# Editing a minibinder against a cytochrome c domain-containing protein

The target is a cytochrome c domain-containing protein from Nitrospirota.

Target sequence: MKCPSLYVLCMLTTVYCLVMSSPSLAANERNLVRGKKLYEKYCLACHGPQGRGDGARQFDPPVADLTSSDVLLKPDSRLLKSIHDGRPNTAMDAWKSKLSDEAIRDVLAHVLTFPR

Starting binder sequence: SPLREMSAMIRDIIQIFFQGVEIFKSSLAATKAAYKKSKSKASKKELAMMIEGYKISIKIYKGIIKSLKKMMSKVDRMIRREAAAQ

Predicted starting complex, target first:
């Protein structure tokens, strides 16, 4: 009779190998120069030059501090979805109609370089 | 900055474990579906053990993520302290 611990060990090693053998999508496909330019054009006015949420105007709810642990500890997929679809009942509108998925990834890559 | 590089590396490792959790959740859902369709007693017993294995694996990875988040928070406090001293 097989016990759950044997299944768990196999499952952990299999998934770890699958994830580690996958190409790094973010590192190889991101353009930090384009991301910086797009951030300055579309995001800076609200989020500020270093992402602190200290842009020109106060909103309700307040603009996110992109250097906060609340933001940085989320999965990248959640952060990308927030830019793509926006956040309901906030000033953060959807960007899917103005920015390609690749451009959104580039903006996020730039955001992740901000000093904390 | 070595501390900023360390923080970025820890964040990348956290993203790996996030991806692993999503794979485990997807595999769990597929295994539950197979369990419902199976009529063999032997197959149901093995599928039930796999379901439990996926649940435990999700819990393990979430615990690892929690520990890595604590480590990253400590590194980030060091970065802020170093910046304030300049």
């Amino acid at each position: 009779m097989k016990c759950p611990s044997l299944y768990v060990l196999c499952m952990l090693t299999t998934v770890y190998c699958l994830v580690m053998s996958s190409p790094s999508l973010a590192a190889n496909e991101r353009n930090l120069v384009r991301g910086k330019k797009l951030y300055e054009k579309y995001c800076l006015a609200c989020h500020g030059p270093q992402g602190r949420g200290d842009g020109a105007r106060q909103f309700d709810p307040p603009v996110a501090d992109l250097t906060s642990s609340d933001v940085l500890l989320k999965p990248d997929s959640r952060l990308l979805k927030s830019i793509h679809d926006g956040r309901p009942n906030t000033a953060m509108d959807a960007w899917k109609s103005k920015l390609s998925d690749e451009a959104i990834r580039d903006v996020l890559a730039h955001v992740l370089t901000f000093p904390r | 900055s070595p501390l900023r590089e360390m923080s970025a590396m820890i964040r990348d490792i956290i993203q790996i474990f996030f991806q692993g959790v999503e794979i485990f959740k997807s595999s769990l859902a597929a295994t539950k579906a197979a369990y419902k369709k199976s009529k063999s007693k032997a197959s149901k017993k093995e599928l039930a053990m796999m379901i439990e294995g996926y649940k435990i694996s999700i819990k393990i990875y979430k615990g690892i993520i929690k520990s890595l988040k604590k480590m990253m928070s400590k590194v980030d406090r060091m970065i802020r302290r170093e910046a304030a001293a300049q």

All structures and binding outcomes described here are computed predictions, not measurements.

1. Gln19 to Ile and Gly53 to Ile: a far worse binder than the starting design, by prediction. Binder Gln19, in the first helix, rests against target Val19, while binder Gly53, in the second, just grazes target Val8 and Met11. The variant cannot be placed reliably on the target. Isoleucine may be too bulky for the glycine's space, but either edit could be responsible. The starting design remains the baseline, the best design so far, from which each new variant is made.

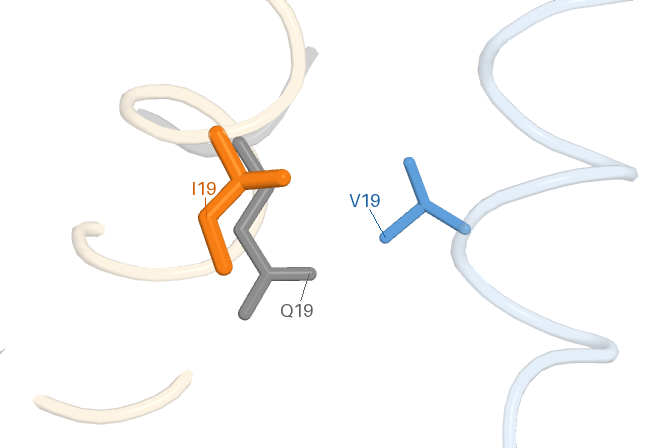
Gln19 to Ile beside target Val19, laid onto the baseline pose, with the old side chain gray, the new one orange and the target's residue blue. Here and below, any dashes link polar atoms that lie close in one sampled model; a bond that most other predictions lack is treated as absent in the text.

2. Relative to the baseline, Arg11 to Trp with Tyr54 to Phe sharply lowers predicted affinity. Binder Arg11, in the first helix, forms a salt bridge with target Asp76, hydrogen bonds to the backbone of target Leu72 and touches target Leu112. Binder Tyr54, in the second helix, lies against target Met11. No dependable complex emerges after the edits. Tryptophan cannot supply the salt bridge, a plausible cause, although the tyrosine hydroxyl is lost too. Neither edit is kept.

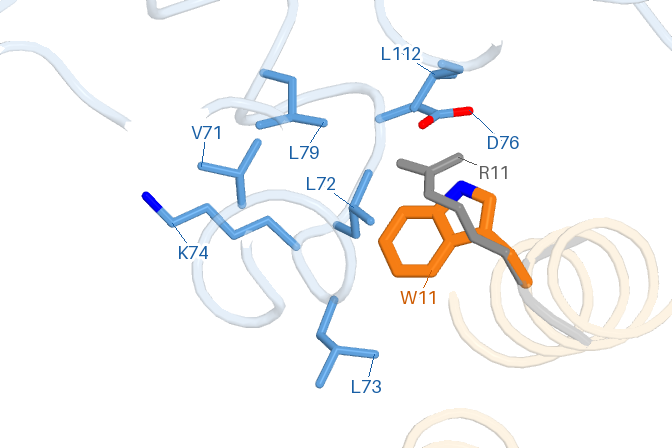
Arg11 to Trp, laid onto the baseline pose, near target Leu72, Asp76 and Leu112.

3. In the variant with Arg11 to Ala and Ile56 to Thr, modelled binding is greatly diminished. Alanine removes the charge and reach of binder Arg11, and threonine puts a hydroxyl where binder Ile56, in the second helix, meets the nonpolar target Val8. The binder's placement becomes uncertain, perhaps because two separate patches are weakened at once. Both edits are dropped.

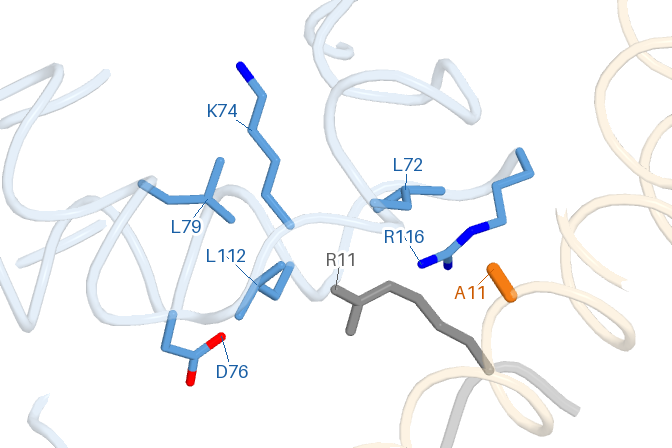
Arg11 to Ala, with target Leu72, Asp76 and Leu112.

4. Arg11 to Val and Met50 to Val are expected to leave the binder holding the target far less tightly. Binder Met50, in the second helix, lies against Tyr7 and Met11 in the target's hydrophobic N-terminal helix. Short, branched valine probably reaches neither these residues nor the partners of binder Arg11 as well, and it is a poorer helix former. No convincing bound arrangement is found, and the baseline stands.

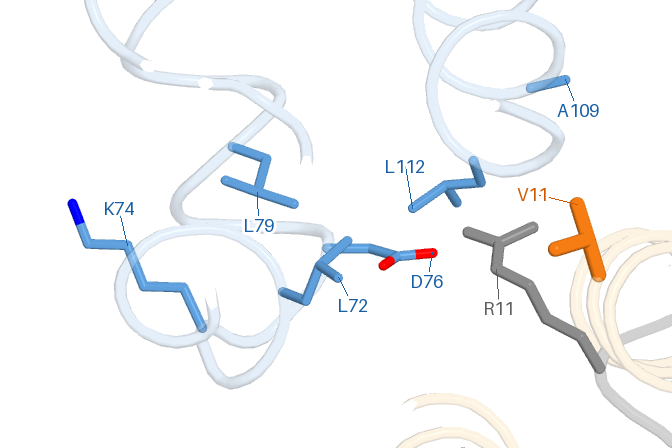
Arg11 to Val, with target Leu72, Asp76 and Leu112.

5. Phe18 to Arg: a far worse binder in the prediction. The ring of binder Phe18, in the first helix, covers target Lys74 and Pro75, whereas the variant has no well-defined position on the target. This single edit suggests that the loop suits a nonpolar face better than a positive charge, which the target's lysine could repel. Phenylalanine stays.

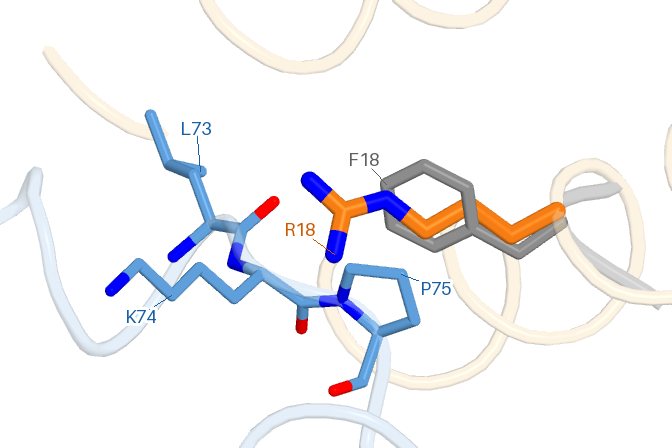
Phe18 to Arg, laid onto the baseline pose, near target Leu73, Lys74 and Pro75.

6. Against the baseline, Gln15 to Tyr greatly lowers computed affinity. Binder Gln15, one turn from binder Phe18, hydrogen bonds to the backbone of target Lys74 and Asp76 and fits against target Pro75 and Asp76. With tyrosine, no trustworthy complex is obtained. A large, rigid ring probably cannot reproduce the bonds of a slender amide that offers both a donor and an acceptor. Glutamine stays.

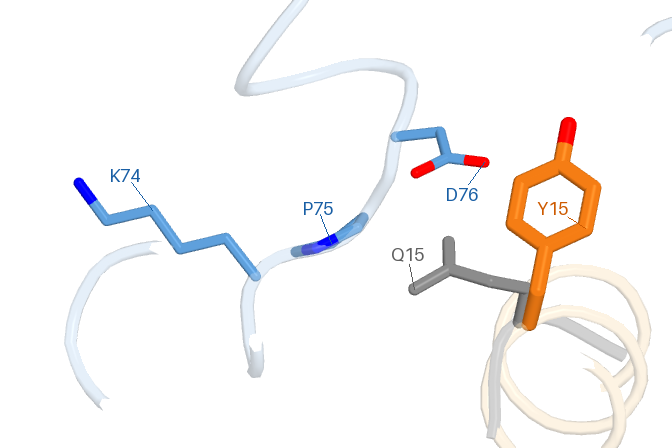
Gln15 to Tyr, laid onto the baseline pose, near target Lys74, Pro75 and Asp76.

7. With Arg11 to Val and Lys69 to Ile, predicted binding is severely diminished. Binder Lys69, in the second helix, leans on target Leu73. Isoleucine might seem to suit that partner, but the variant's placement is too uncertain to tell, and it is discarded. Every variant lacking binder Arg11 has fared much worse, which points to the arginine's importance, though each also carries a second edit.

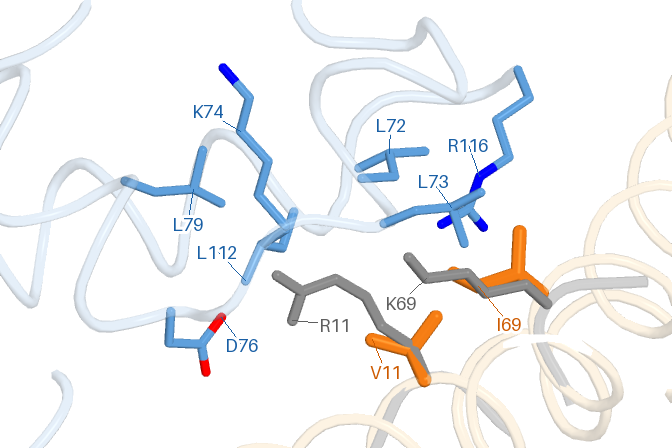
Arg11 to Val and Lys69 to Ile, laid onto the baseline pose, near target Leu72, Leu73 and Asp76.

8. Ser7 to Glu and Tyr61 to Phe are predicted to leave the binder gripping less tightly. In the first helix, binder Glu7 replaces the serine's hydrogen bond to target Arg116 with a salt bridge and also touches target Leu72. In the second, binder Phe61 still meets target Leu12 but lacks the hydroxyl that bonded to its backbone. Binder Ile16 and Gln19 also lose contact with target Met20 and Val19, respectively. These losses may outweigh the new charge pair, and neither edit is kept.

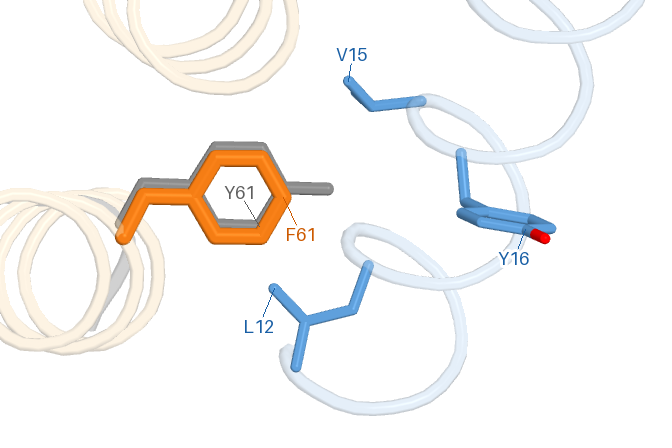
Tyr61 to Phe, with target Leu12, Val15 and Tyr16.

9. Met72 to Phe: a far better binder, as modelled. At this second-helix position, both side chains lie against target Leu72 and Leu73. The broad, rigid ring probably covers the leucines more fully and gives up less freedom on binding than methionine does. Farther along the helix, binder Arg80 gains contact with target Arg116, though it also approaches the like charge of target Arg52. This variant becomes the baseline.

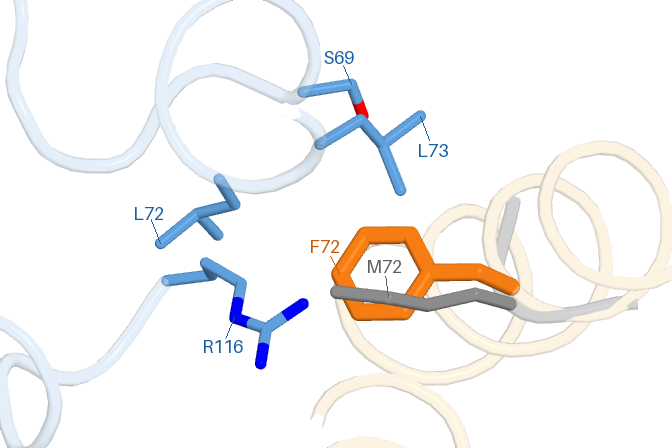
Met72 to Phe, with target Ser69, Leu72, Leu73 and Arg116.

10. Compared with the new baseline, Asp76 to Asn lowers predicted affinity. The binder's Asp76, a turn beyond its Phe72, hydrogen bonds to target Ser69 and forms a salt bridge with target Arg116. Asparagine merely rests against that arginine, and binder Arg80 loses its contacts with target Arg116 and the backbone of target Thr67. Since the two side chains are similar in size, the negative charge is probably what matters. Aspartate stays.

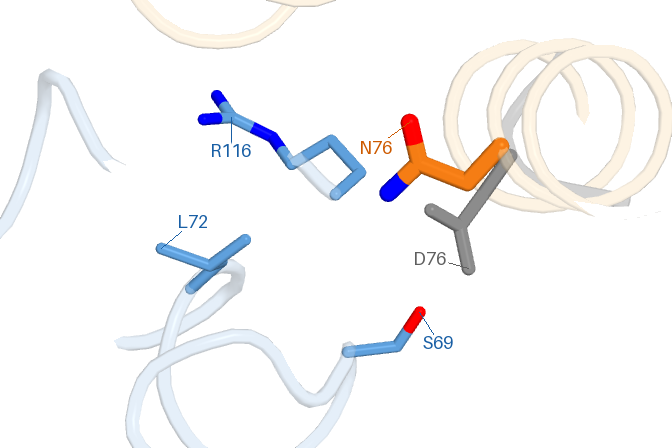
Asp76 to Asn, with target Ser69, Leu72 and Arg116.

11. In the Ser73 to Arg variant, computed binding is roughly preserved. Binder Ser73, in the second helix, only brushes target Leu73, whereas the longer arginine settles against it. Binder Phe72 gains contact with target Ser69, but binder Asp76 loses its hydrogen bond to the same residue. The changes may cancel, and the baseline keeps serine.

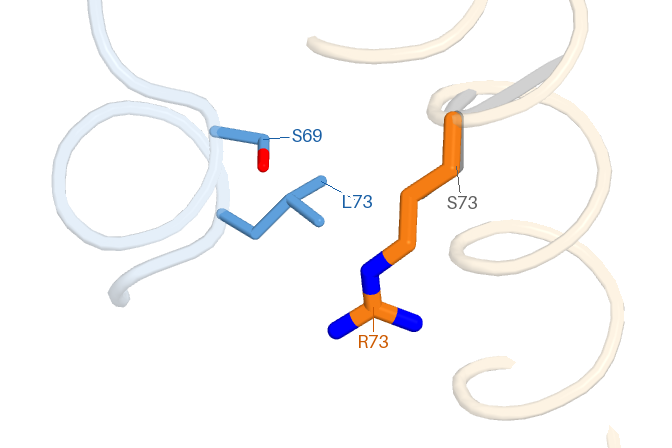
Ser73 to Arg, with target Ser69 and Leu73.

12. Ile79 to Leu is expected to leave the binder holding the target about as tightly. Near the end of the second helix, either side chain lies against target Arg116, suggesting that branching matters little here. Binder Arg4 gains a hydrogen bond to the backbone of target Leu112 without evident benefit. The edit is not carried forward.

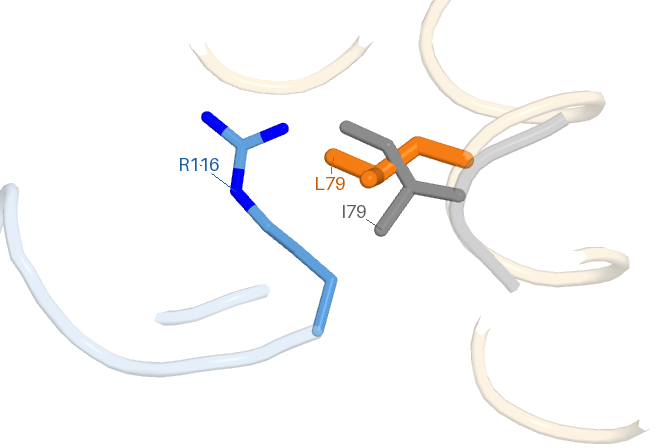
Ile79 to Leu, with target Arg116.

13. Tyr54 to Trp and Arg80 to Glu: a worse binder, by prediction. Binder Glu80 avoids the like-charge encounter with target Arg52, but gives up the arginine's contacts with target Thr67 and Arg116 and finds no lasting partner. Binder Trp54 still meets target Met11. Despite new contacts from binder Arg4 and Phe72 to target Arg116, binder Ile16, Gln19 and Ile23 lose target Met20, Val19 and Val15, respectively. The larger ring may disturb that hydrophobic patch, but the two edits cannot be separated. Both are dropped.

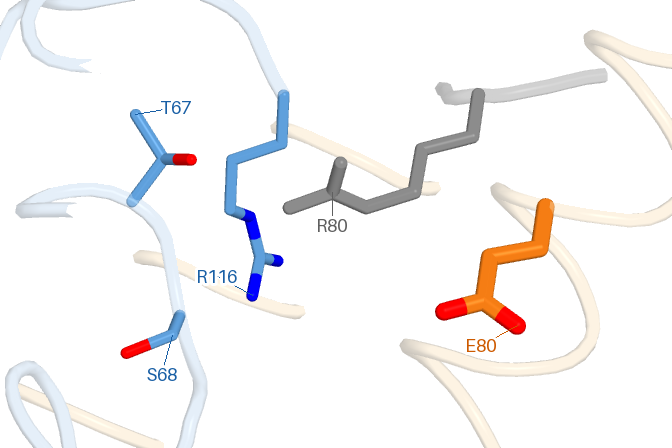
Arg80 to Glu, with target Thr67, Ser68 and Arg116.

14. Set against the baseline, Ser7 to Tyr with Asp76 to Trp steeply lowers modelled affinity. Binder Tyr7 retains a hydrogen bond to target Arg116 and lies against it and target Leu72. Binder Trp76 bonds to the backbone of target Thr67 and touches target Ser68 and Ser69, but the salt bridge to target Arg116 is gone, as is binder Arg80's contact with that residue. As in variant 10, losing the charge may be costly, although the tyrosine could contribute. The baseline stands.

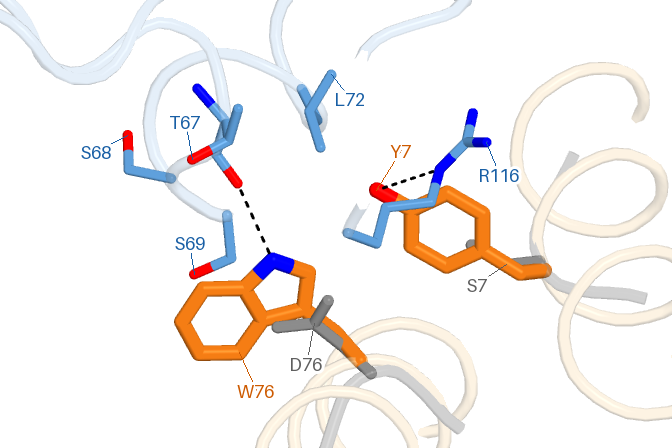
Asp76 to Trp and Ser7 to Tyr, with target Thr67, Ser68, Ser69, Leu72 and Arg116.

15. With Ser73 to Thr, predicted binding is essentially preserved. Threonine, like serine, only skims target Leu73, so its extra methyl group apparently adds little. At the far end of the interface, binder Met49 loses contact with target Cys3 at no clear cost. The baseline is unchanged.

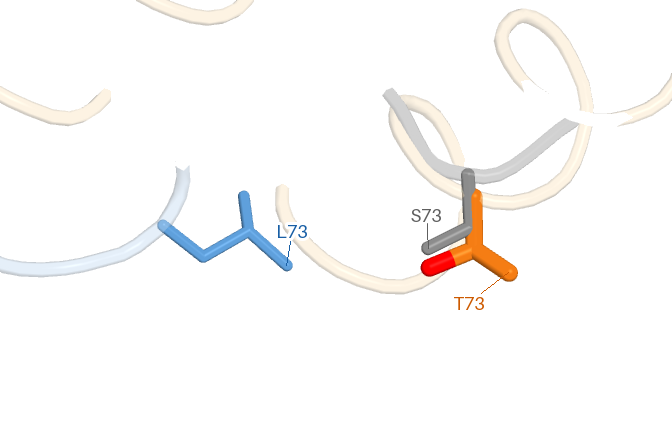
Ser73 to Thr, with target Leu73.

16. Ile60 to Arg and Phe72 to Val are computed to leave the binder attached far less tightly. Binder Ile60, in the second helix, sits against target Leu12, and binder Phe72 covers target Leu72 and Leu73. The variant yields no reliable bound structure. A charge on the first nonpolar surface, a loss of bulk at the second, or both could explain this. Neither edit is kept.

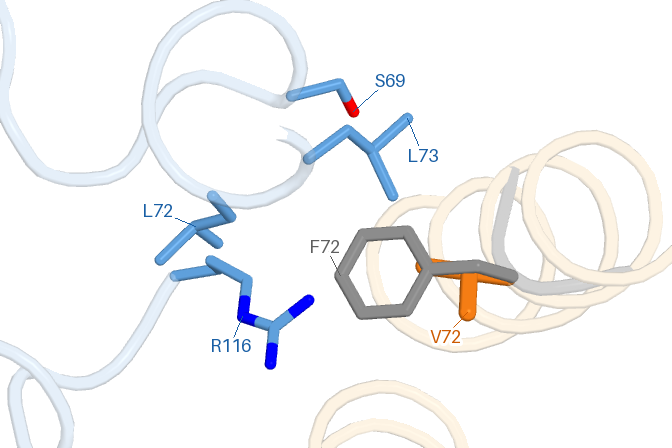
Phe72 to Val, laid onto the baseline pose, near target Ser69, Leu72, Leu73 and Arg116.

17. Ile16 to Lys and Ser73 to Arg: a better binder in the prediction. Binder Lys16, in the first helix, keeps the isoleucine's contacts with target Val19 and Met20 and adds a hydrogen bond to the backbone of target Ser22. Nearby, binder Asp12 bonds to target Ser24, binder Phe17 meets target Met20, and binder Gln19 trades target Val19 for a hydrogen bond to target Ser22. Binder Arg73 lies against target Leu73 and now forms a salt bridge with target Asp70. Because the arginine alone changes little in variant 11, the gain probably comes from the lysine or from the pair acting together. Both edits are kept.

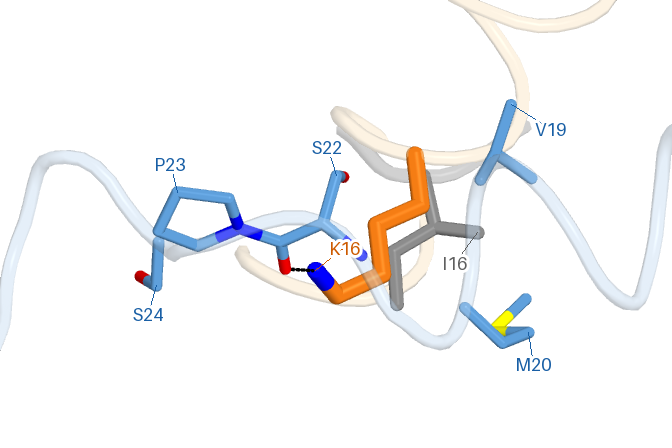
Ile16 to Lys, with target Val19, Met20, Ser22 and Ser24.

The best design overall is variant 17, which carries Ile16 to Lys, Met72 to Phe and Ser73 to Arg. It is predicted to bind far better than the starting design, and its interface is modelled with confidence.

Final binder sequence: SPLREMSAMIRDIIQKFFQGVEIFKSSLAATKAAYKKSKSKASKKELAMMIEGYKISIKIYKGIIKSLKKMFRKVDRMIRREAAAQ

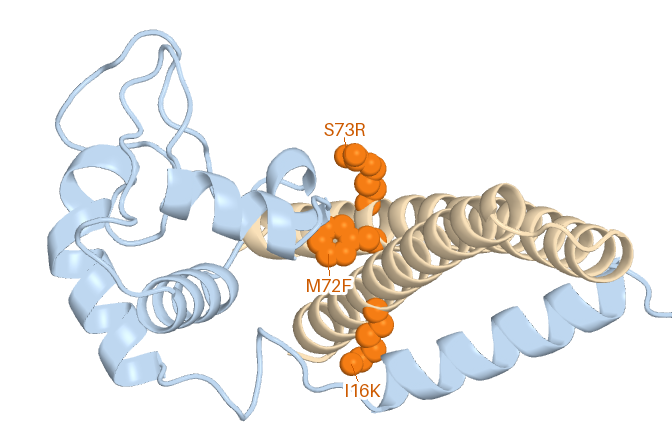
The whole final complex, with the target pale blue, the binder pale orange and the side chains that differ from the start as orange spheres.

For this target, the predictions favor a binder that combines nonpolar cover with well-placed polar bonds. Around target residues 72 to 76, they favor binder Phe72 over the leucine pair, a nonpolar ring at binder position 18 and the backbone-bonding amide of binder Gln15. Binder Arg11 appears to belong opposite target Asp76, although it is only tested in paired edits. The binder's own position 76 does best with a negative charge facing target Arg116.

Along the target's N-terminal helix, the favored design keeps hydrophobic side chains at binder positions 23, 24, 49, 50, 56 and 60, with tyrosines at 54 and 61, though none is tested alone. Long side chains with charged tips, binder Lys16 and Arg73, are favored as a pair, each touching nonpolar surface while reaching a polar partner. Binder positions 73 and 79 tolerate conservative edits. The predictions argue against arginine at binder position 18, a bulky ring at 15 and a neutral residue at 76 and, less directly, against replacing Arg11, shrinking Phe72 or putting polar side chains at 56 and 60.